# Shaping a nanobody against the WD repeat protein DWA2

The surface that the nanobody covered on DWA2, a WD repeat protein from Arabidopsis thaliana, was built from short strands and the loops between them. It mixed aromatic rings with acidic, basic and small polar side chains. All structures and binding effects described here were computed, and none was measured.

Target sequence: MQGGSSGIGYGLKYQARCISDVKADRDHTSFLTGTLSLKEENEVHLLRLSSGGSELLCEGLFSHPNEIWDLASSPFDQRIFSTVFSTGDSYGAAIWQIPEPYGQSNSSTLECVASLDAHVGKINCVLWCPSGNSDKLISMDEQNLVFWSLDSSKKSAEVLSKESAGMRHSLSGGAWNPHDVNSVAATSESSIQFWDLRTMKKNNSIERAHVRNVDYNLKREHILVSADDESGIHLWDLRKTKFPVQELPGHTHWTWAVRCNPEYEELILSVGTDSAVNLWFASASSEHKTSESPVEASRQRVNPLLNSYTDYEDSVYGLAWSSREPWIFASLSYDGRVVIESVKPFLPRR

Starting nanobody: QLQLVESGGGLVQAGGSLRLSCTASGRIYDMGWFRQGPGKEREFVASISGSGGSTYYADSVKGRFTISRDNAKNTLYLQMNSLKSEDTAVYYCAAEGWSYGLDSWGKGTRVTVSS

Predicted complex (target, then binder):
Amino acid sequence: MQGGSSGIGYGLKYQARCISDVKADRDHTSFLTGTLSLKEENEVHLLRLSSGGSELLCEGLFSHPNEIWDLASSPFDQRIFSTVFSTGDSYGAAIWQIPEPYGQSNSSTLECVASLDAHVGKINCVLWCPSGNSDKLISMDEQNLVFWSLDSSKKSAEVLSKESAGMRHSLSGGAWNPHDVNSVAATSESSIQFWDLRTMKKNNSIERAHVRNVDYNLKREHILVSADDESGIHLWDLRKTKFPVQELPGHTHWTWAVRCNPEYEELILSVGTDSAVNLWFASASSEHKTSESPVEASRQRVNPLLNSYTDYEDSVYGLAWSSREPWIFASLSYDGRVVIESVKPFLPRR
Amino acid sequence: QLQLVESGGGLVQAGGSLRLSCTASGRIYDMGWFRQGPGKEREFVASISGSGGSTYYADSVKGRFTISRDNAKNTLYLQMNSLKSEDTAVYYCAAEGWSYGLDSWGKGTRVTVSS
């Protein structure tokens, strides 16, 4: 497998859980990642893929005072990112700015642009509005969604709305619909909930236990992919949510995350606590065909697993496609190992 | 709601061994043991990843303690060998539950090492 033989590694000194592509970096394929050391001070690393694609270079190394459980780069500004963090009895989320000059390692301290101080308990995630000039954010704890407006000039974040999800200790994450900026999917132990940000009300749900992660397909407006701990990966047509349109096996242990490819609509990556990254070919056409003949059904049950990347020593929690080079992805295992792979051998033909 | 219950503490002579257990009521990912000695702040002892592939130890226990887990039973273990009087503490299990972070904690189990 050419993808496995061409992988590029980078080591963080400590345990880690999160990695994000720097979508706003138009000049380089870059990623942000952070550590979650339980006994050491923590770090944020800005990583750049070299121009030859042969190594991953650390272009920024910044102290972070707390264990980083989630991290997301702003889609609007390569210097702006969020962290979700904890230390002992403290929980929080904050928006940070990378100091100038961007892309040159220095000892400068990250500037805290805003604290997201509307949560009582642990914060699960921060979602950035996917529209280009938006300063809008969602943050979620187990019980509440909070809708924010970020004011970069005043270095503050204002709560626009806050609403209870109705189920205690139920929310675990979500995704912002890139096709409708008023719609957010939130995951819980019992369902995938669809929220309308104009009203801050749930307007639909998919009843499914233990959904860990969801992602919207960027090319197929109505397709959402979900991962849960028990039954793998499911594709949903949001116009008809009674049954999934496709099921993928996922992992031999818990499927932690799924990510739709930003350009190749059939490609999905997943990561799991079985120390694997799996690349899937997910064609809704195999589930939407009107023909029910046994021969056609049999021919359409080709193994959807294109490749499995298994050169990891620990659970793989972090996963990001590069938006700039959509055949590139980064993965991150708990032991702090970042791996860059190319899926070019598996790209669909035109 | 994730609940954690520790057991296995007790009185033991220096040089002896104990095995602590922590049983969880729900899904648990990353887990760890912490301890708080008399008049001391809580300190990290050991942690283990969700898969069990990585383990980490405080320097003071390295080589003497072994952390492990049985995911089928939702149970975390701490095997403590060659115990010393400075190991006397209340031992707490902590786990990342369904949602996030190491912030689900048990009530603790007391270990007393006598000389």

Residues are numbered sequentially along each chain, not by an antibody scheme. Each step applied one or more swaps to the incumbent, the best design so far, mostly in the binding loops CDR1, CDR2 and CDR3.

## The binding loops

Step 1 combined Arg27Trp in CDR1 with Trp98Val in CDR3. Neither old residue had assignable contacts, because the starting nanobody could not be placed reliably on DWA2. The variant ranked just as poorly and was dropped. Adding an aromatic ring to one loop while removing one from another left the placement unresolved.

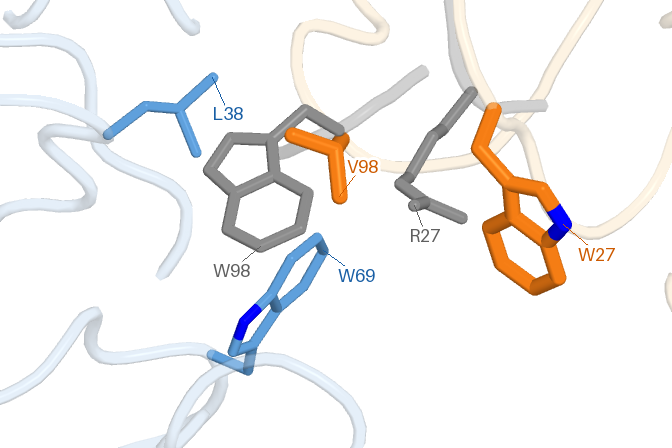
Arg27Trp and Trp98Val are shown with target Leu38 and Trp69, the old binder overlaid on the new pose, with old side chains gray, new ones orange and target residues blue. Only one of the repeated predictions is pictured each time, with dashes for its possible hydrogen bonds; the text goes by what most predictions agree on, which may be fewer bonds.

Step 2 made Ile28Thr in CDR1 and Gly50Pro in CDR2, again at positions without defined contacts. The pair ranked better and became the incumbent. The nanobody now had a credible pose, with Pro50 resting against target Trp254, Thr273 and Tyr317, and Thr28 grazing Trp254. Proline may have stiffened the loop while offering a nonpolar ring to the aromatic patch, but neither swap was tested alone.

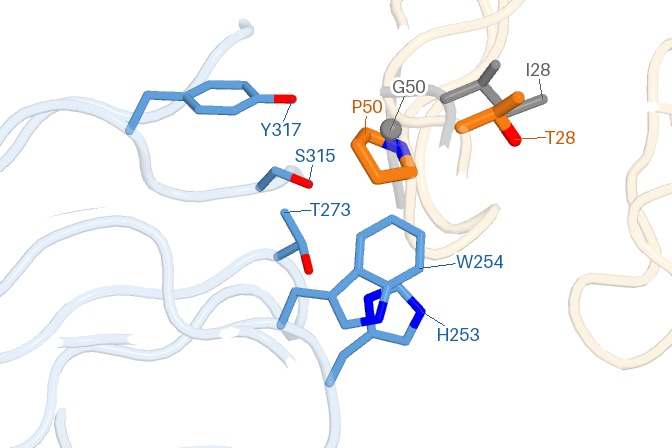
Ile28Thr and Gly50Pro are shown with target His253, Trp254, Thr273, Ser315 and Tyr317.

Step 3 changed CDR3 through Gly97Gln and Tyr100Leu. Gly97 had lightly touched target Arg212. Tyr100 had packed against target Trp69 and Asn124, hydrogen-bonded to the Asn124 backbone, and used its own backbone to bond with Lys122. The variant came out behind in the prediction and was discarded. It had no dependable pose. Leucine lacks tyrosine's ring and hydroxyl, and glutamine needs more room than glycine, so either could have disturbed the loop.

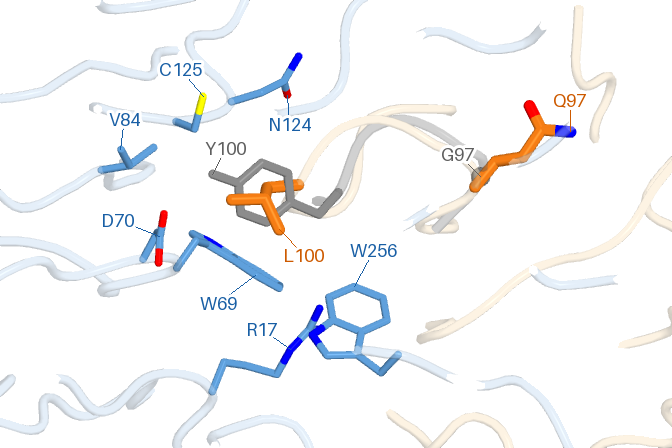
Gly97Gln and Tyr100Leu are shown with target residues including Arg17, Trp69, Asp70, Asn124 and Trp256.

## Around target Arg17 and Tyr334

Step 4 paired Asp30Glu in CDR1 with Ala95Arg at the base of CDR3. Asp30 had formed a salt bridge with target Arg17, hydrogen-bonded to Tyr317 and Tyr334, and packed against Tyr334. Ala95 had no lasting contact. Predicted binding was about the same, and the incumbent stayed. Glu30 kept the Tyr317 bond and Tyr334 packing but lost the rest, while Arg95 found no partner. A new hydrogen bond from binder Arg27 to target His210 may have offset the losses.

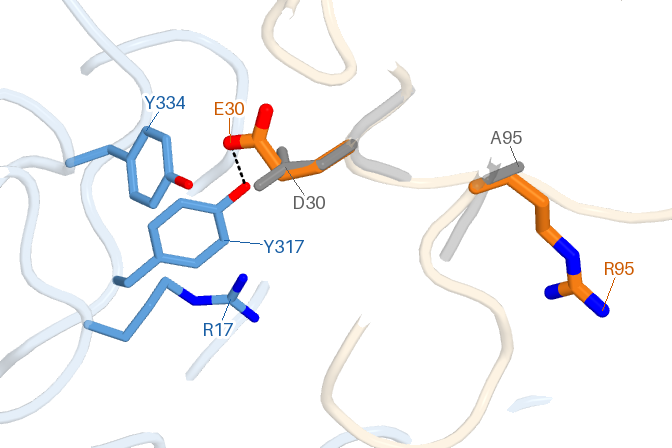
Asp30Glu and Ala95Arg are shown with target Arg17, Tyr317 and Tyr334.

Step 5 repeated Asp30Glu, this time with Leu102Phe in CDR3, where leucine had brushed target Leu38, Trp69 and Tyr91. Predicted binding was far stronger, and both swaps were carried forward. The contacts did not explain the gain. Glu30 again engaged Tyr317 and Tyr334, but sat near the like charge of target Asp314, and Phe102 only grazed Tyr334. The contrast with step 4 pointed toward Phe102, although Ala95Arg could have masked a benefit of Glu30 there.

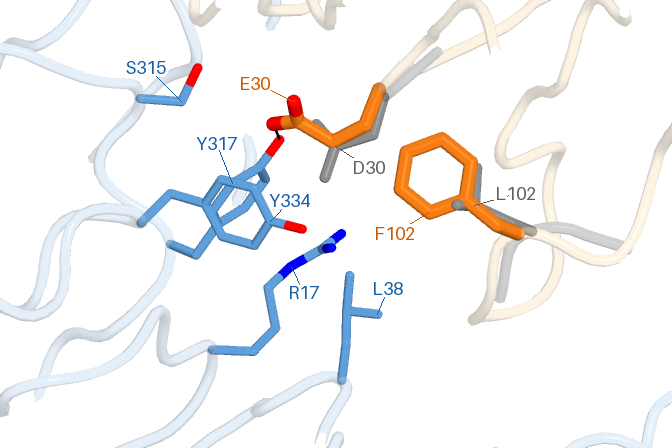
Asp30Glu and Leu102Phe are shown with target Arg17, Leu38, Ser315, Tyr317 and Tyr334.

Step 6 tested Phe102Tyr alone, adding a hydroxyl to the ring that had grazed target Tyr334. Predicted affinity probably fell, so phenylalanine stayed. Tyr102 made only faint contact with target Leu38 and Tyr91, and binder Tyr100 lost a backbone hydrogen bond to Tyr91. The hydroxyl may have nudged the loop out of position.

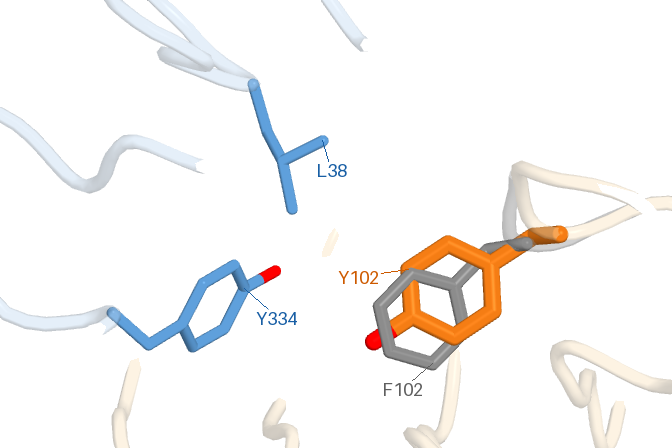
Phe102Tyr is shown with target Leu38 and Tyr334.

## Charged partners and the surface near target His210

Step 7 combined Arg27Trp with Glu96Gln in CDR3. Arg27 had formed salt bridges with target Asp229 and Glu230 while lying against His210, Asp229 and Trp254. Glu96 had paired with target Arg17. The variant ranked far worse and was rejected. No reliable pose remained. Each swap removed a charge that complemented the target, a likely cause of the decline, though their shares could not be separated.

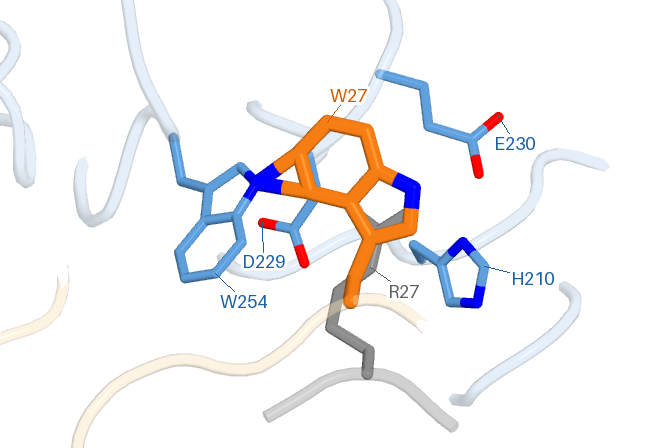
Arg27Trp is shown with target His210, Asp229, Glu230 and Trp254.

Step 8 introduced Trp98His and Asp103Glu in CDR3. Trp98 had spread across target Ser170, Ser172, Ser188, Glu189, His210, Val211 and Arg212, hydrogen-bonding to the Ser170 backbone and, through its own backbone, to Arg212. Asp103 had formed a salt bridge with target Lys122. Predicted binding was far weaker, and neither swap was kept.

His98 preserved those hydrogen bonds but packed only against Ser170, Ser188 and Glu189. Glu103 kept the salt bridge but approached the negative charge of target Glu142. Binder Arg27 also lost its hold on Asp229 and Trp254, although some new packing appeared elsewhere. The smaller ring and the charge repulsion were both plausible causes.

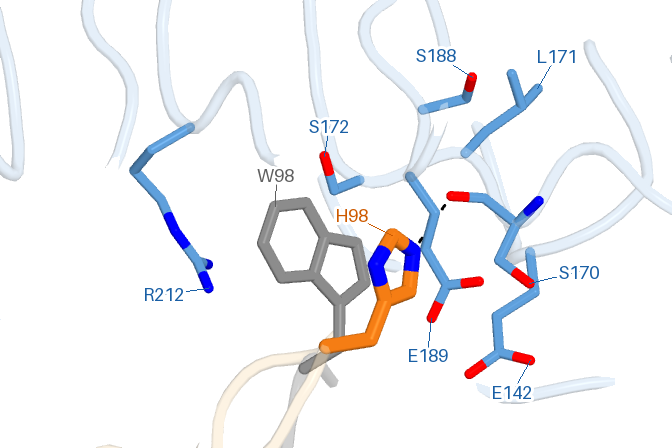
Trp98His is shown with target residues including Ser170, Ser172, Ser188, Glu189 and Arg212.

## CDR3, CDR2 and their polar neighbors

Step 9 made Gly32Ala just after CDR1, with Phe102Leu and Ser104Tyr in CDR3. Of the old residues, only Phe102 had reached the target, lightly, at Tyr334. The prediction was essentially level, so the incumbent remained. None of the new side chains made persistent contact, which probably explained the tolerance, even though binder Arg27 lost packing with Asp229 and Tyr100 its bond to Tyr91. The result weakened the case that Phe102 alone had driven step 5.

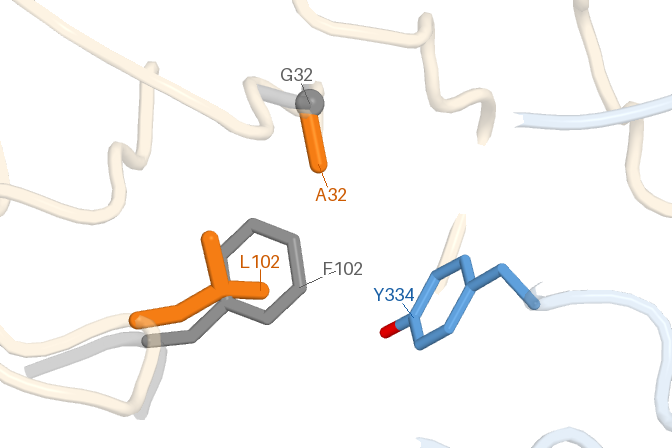
Gly32Ala and Phe102Leu are shown with target Tyr334.

Step 10 joined Ser49Asn in CDR2 and Ser99Asn in CDR3 with Phe102Leu and Ser104Tyr. Ser49 had skimmed target Asp314 and Ser315, and Ser99 had hydrogen-bonded to target Glu142. Predicted affinity rose, and all four swaps entered the incumbent.

Asn49 now hydrogen-bonded to Asp314 and Ser315. Asn99 bonded to target Asn124, Glu142 and Ser170 and packed against Asn124 and Glu142, while binder Arg27 gained a bond to His210. Leu102 and Tyr104 had no stable partners. The asparagines were the likeliest contributors, since their amides reach farther than a serine hydroxyl, but neither was isolated.

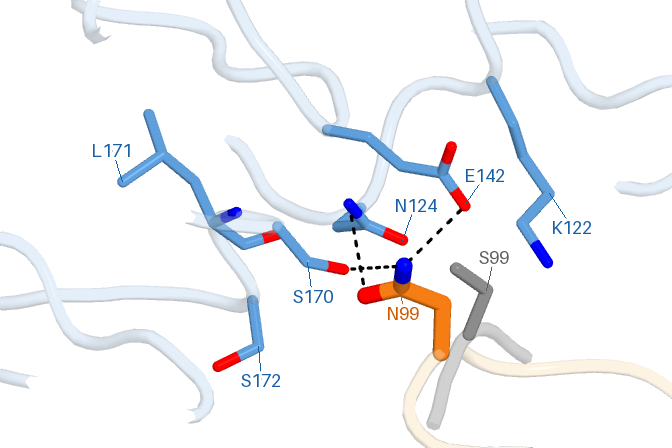
Ser99Asn is shown with target residues including Lys122, Asn124, Glu142 and Ser170.

Step 11 applied Asn99Ser and Leu102Phe, replacing the amide that linked target Asn124, Glu142 and Ser170 and a leucine without a partner. The design ranked worse and was set aside. Ser99 retained only the Glu142 bond, and Phe102 again grazed Tyr334. Binder Tyr100 gained contacts, but Arg27 lost its His210 bond and Asp229 packing. The thinner polar network may have mattered, though the simultaneous swap at 102 prevented a firm assignment.

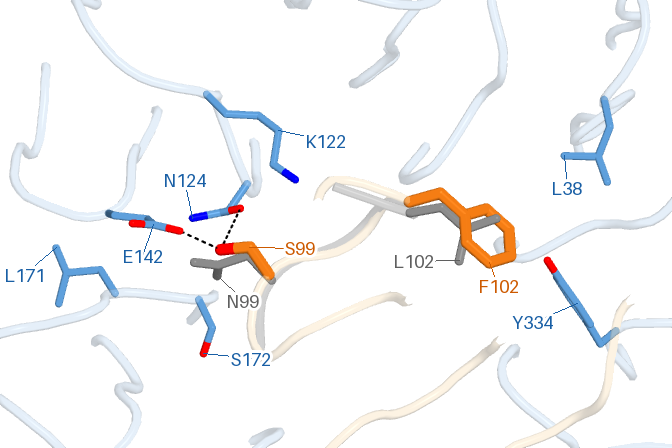
Asn99Ser and Leu102Phe are shown with target residues including Leu38, Asn124, Glu142 and Tyr334.

Step 12 paired Asn99Ser with Ser51Thr in CDR2. Ser51 had rested on target His253 and hydrogen-bonded to the Thr273 backbone. Predicted affinity hardly changed, and the incumbent was retained. Thr51 kept only the His253 packing, Ser99 bonded only to Glu142, and binder Arg27 and Asn49 lost some contacts. New packing, by binder Tyr56 on target Gln15 and binder Tyr100 on Val84 and Tyr91, may have compensated. Losing Asn99 was therefore not always costly.

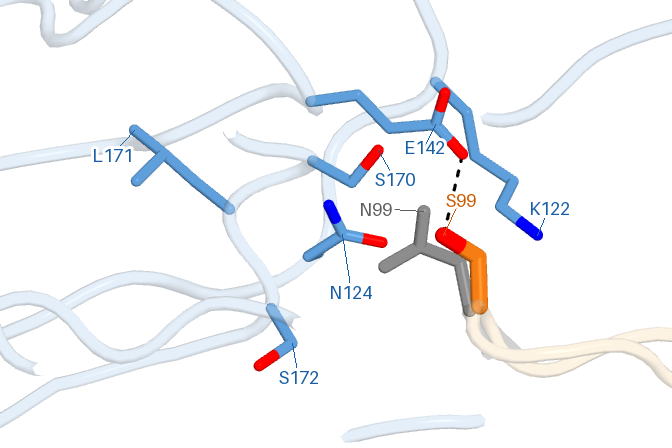
Asn99Ser is shown with target Lys122, Asn124, Glu142, Ser170, Leu171 and Ser172.

## CDR2 beside target Asp314

Step 13 made the single swap Asn49Leu, at the residue that had hydrogen-bonded to target Asp314 and Ser315. It came out far behind in the prediction, and asparagine stayed. The nanobody could no longer be placed with confidence. Leucine is close to asparagine in size but has no polar group, which suggested that this acidic, polar loop poorly accommodated a hydrophobic side chain at position 49.

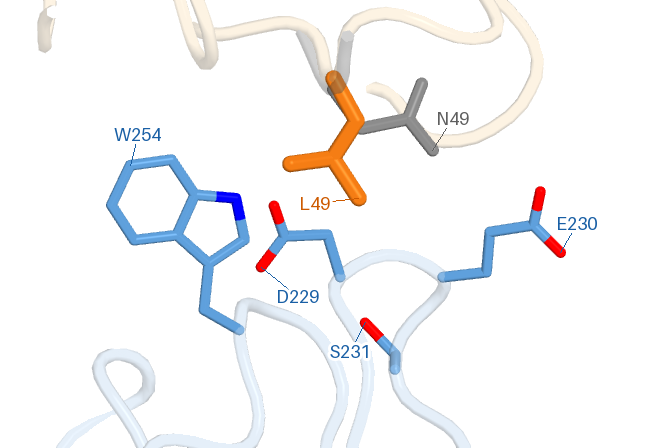
Asn49Leu is shown with target Asp229, Glu230, Ser231 and Trp254, the old binder overlaid on the new pose.

Step 14 combined Gly52Ser, at a CDR2 position without steady contact, with Asn99Ser beside target Glu142. The variant ranked about level and was not adopted. Ser52 gained a hydrogen bond to Asp314, while Ser99 merely brushed target Lys122, Asn124 and Leu171. Binder Phe44 and Asn49 gained packing as Arg27 lost contacts, so gains and losses may have cancelled.

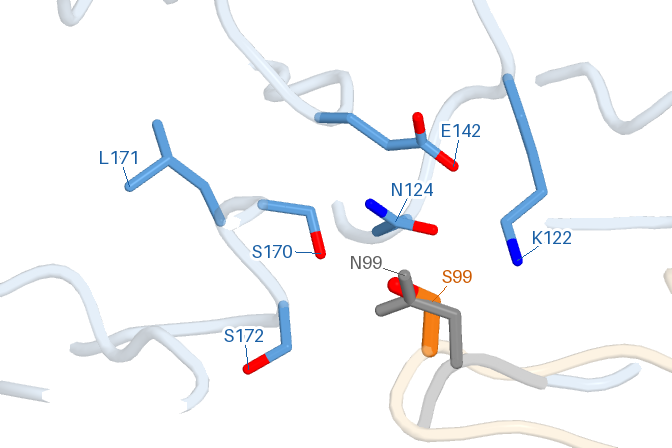
Asn99Ser is shown with target residues including Lys122, Asn124, Glu142 and Leu171.

## The interface as a whole

The best design came from step 10 and carried Ile28Thr, Asp30Glu, Ser49Asn, Gly50Pro, Ser99Asn and Ser104Tyr. It ranked far better than the start, with moderate confidence in its predicted interface.

Final nanobody: QLQLVESGGGLVQAGGSLRLSCTASGRTYEMGWFRQGPGKEREFVASINPSGGSTYYADSVKGRFTISRDNAKNTLYLQMNSLKSEDTAVYYCAAEGWNYGLDYWGKGTRVTVSS

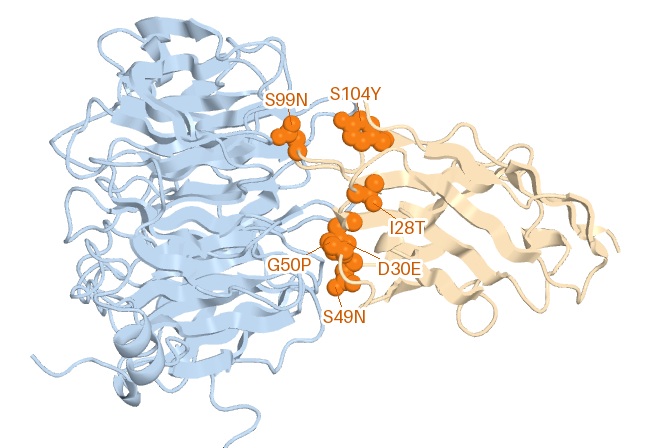
The final complex is shown with DWA2 in pale blue, the nanobody in pale orange, and side chains that differ from the start as orange spheres.

The predictions favored complementary charges: binder Arg27 against target Asp229 and Glu230, Glu96 against Arg17, and Asp103 against Lys122. Rings supplied much of the packing, with binder Trp98 across the patch around target Ser170 and Arg212, Tyr100 on Trp69, and Pro50 on Trp254. These positions were changed only in combinations, so their individual roles remained inferences. Binder Tyr29, on target Trp254 and Trp256, and Tyr56, on Asp314, were never varied.

The clearest single preference was for asparagine over leucine at binder position 49, where a polar side chain could bond to target Asp314 and Ser315. Asparagine also suited position 99, though serine was tolerated in some combinations. Glu30 accompanied a large predicted gain without a clear structural reason. Position 102 accepted leucine or phenylalanine but probably disfavored tyrosine.

The predictions argued against a hydrophobic residue at 49, and against designs that neutralized 27 and 96 together, shrank Trp98 while lengthening Asp103, or replaced Tyr100 while adding bulk at Gly97.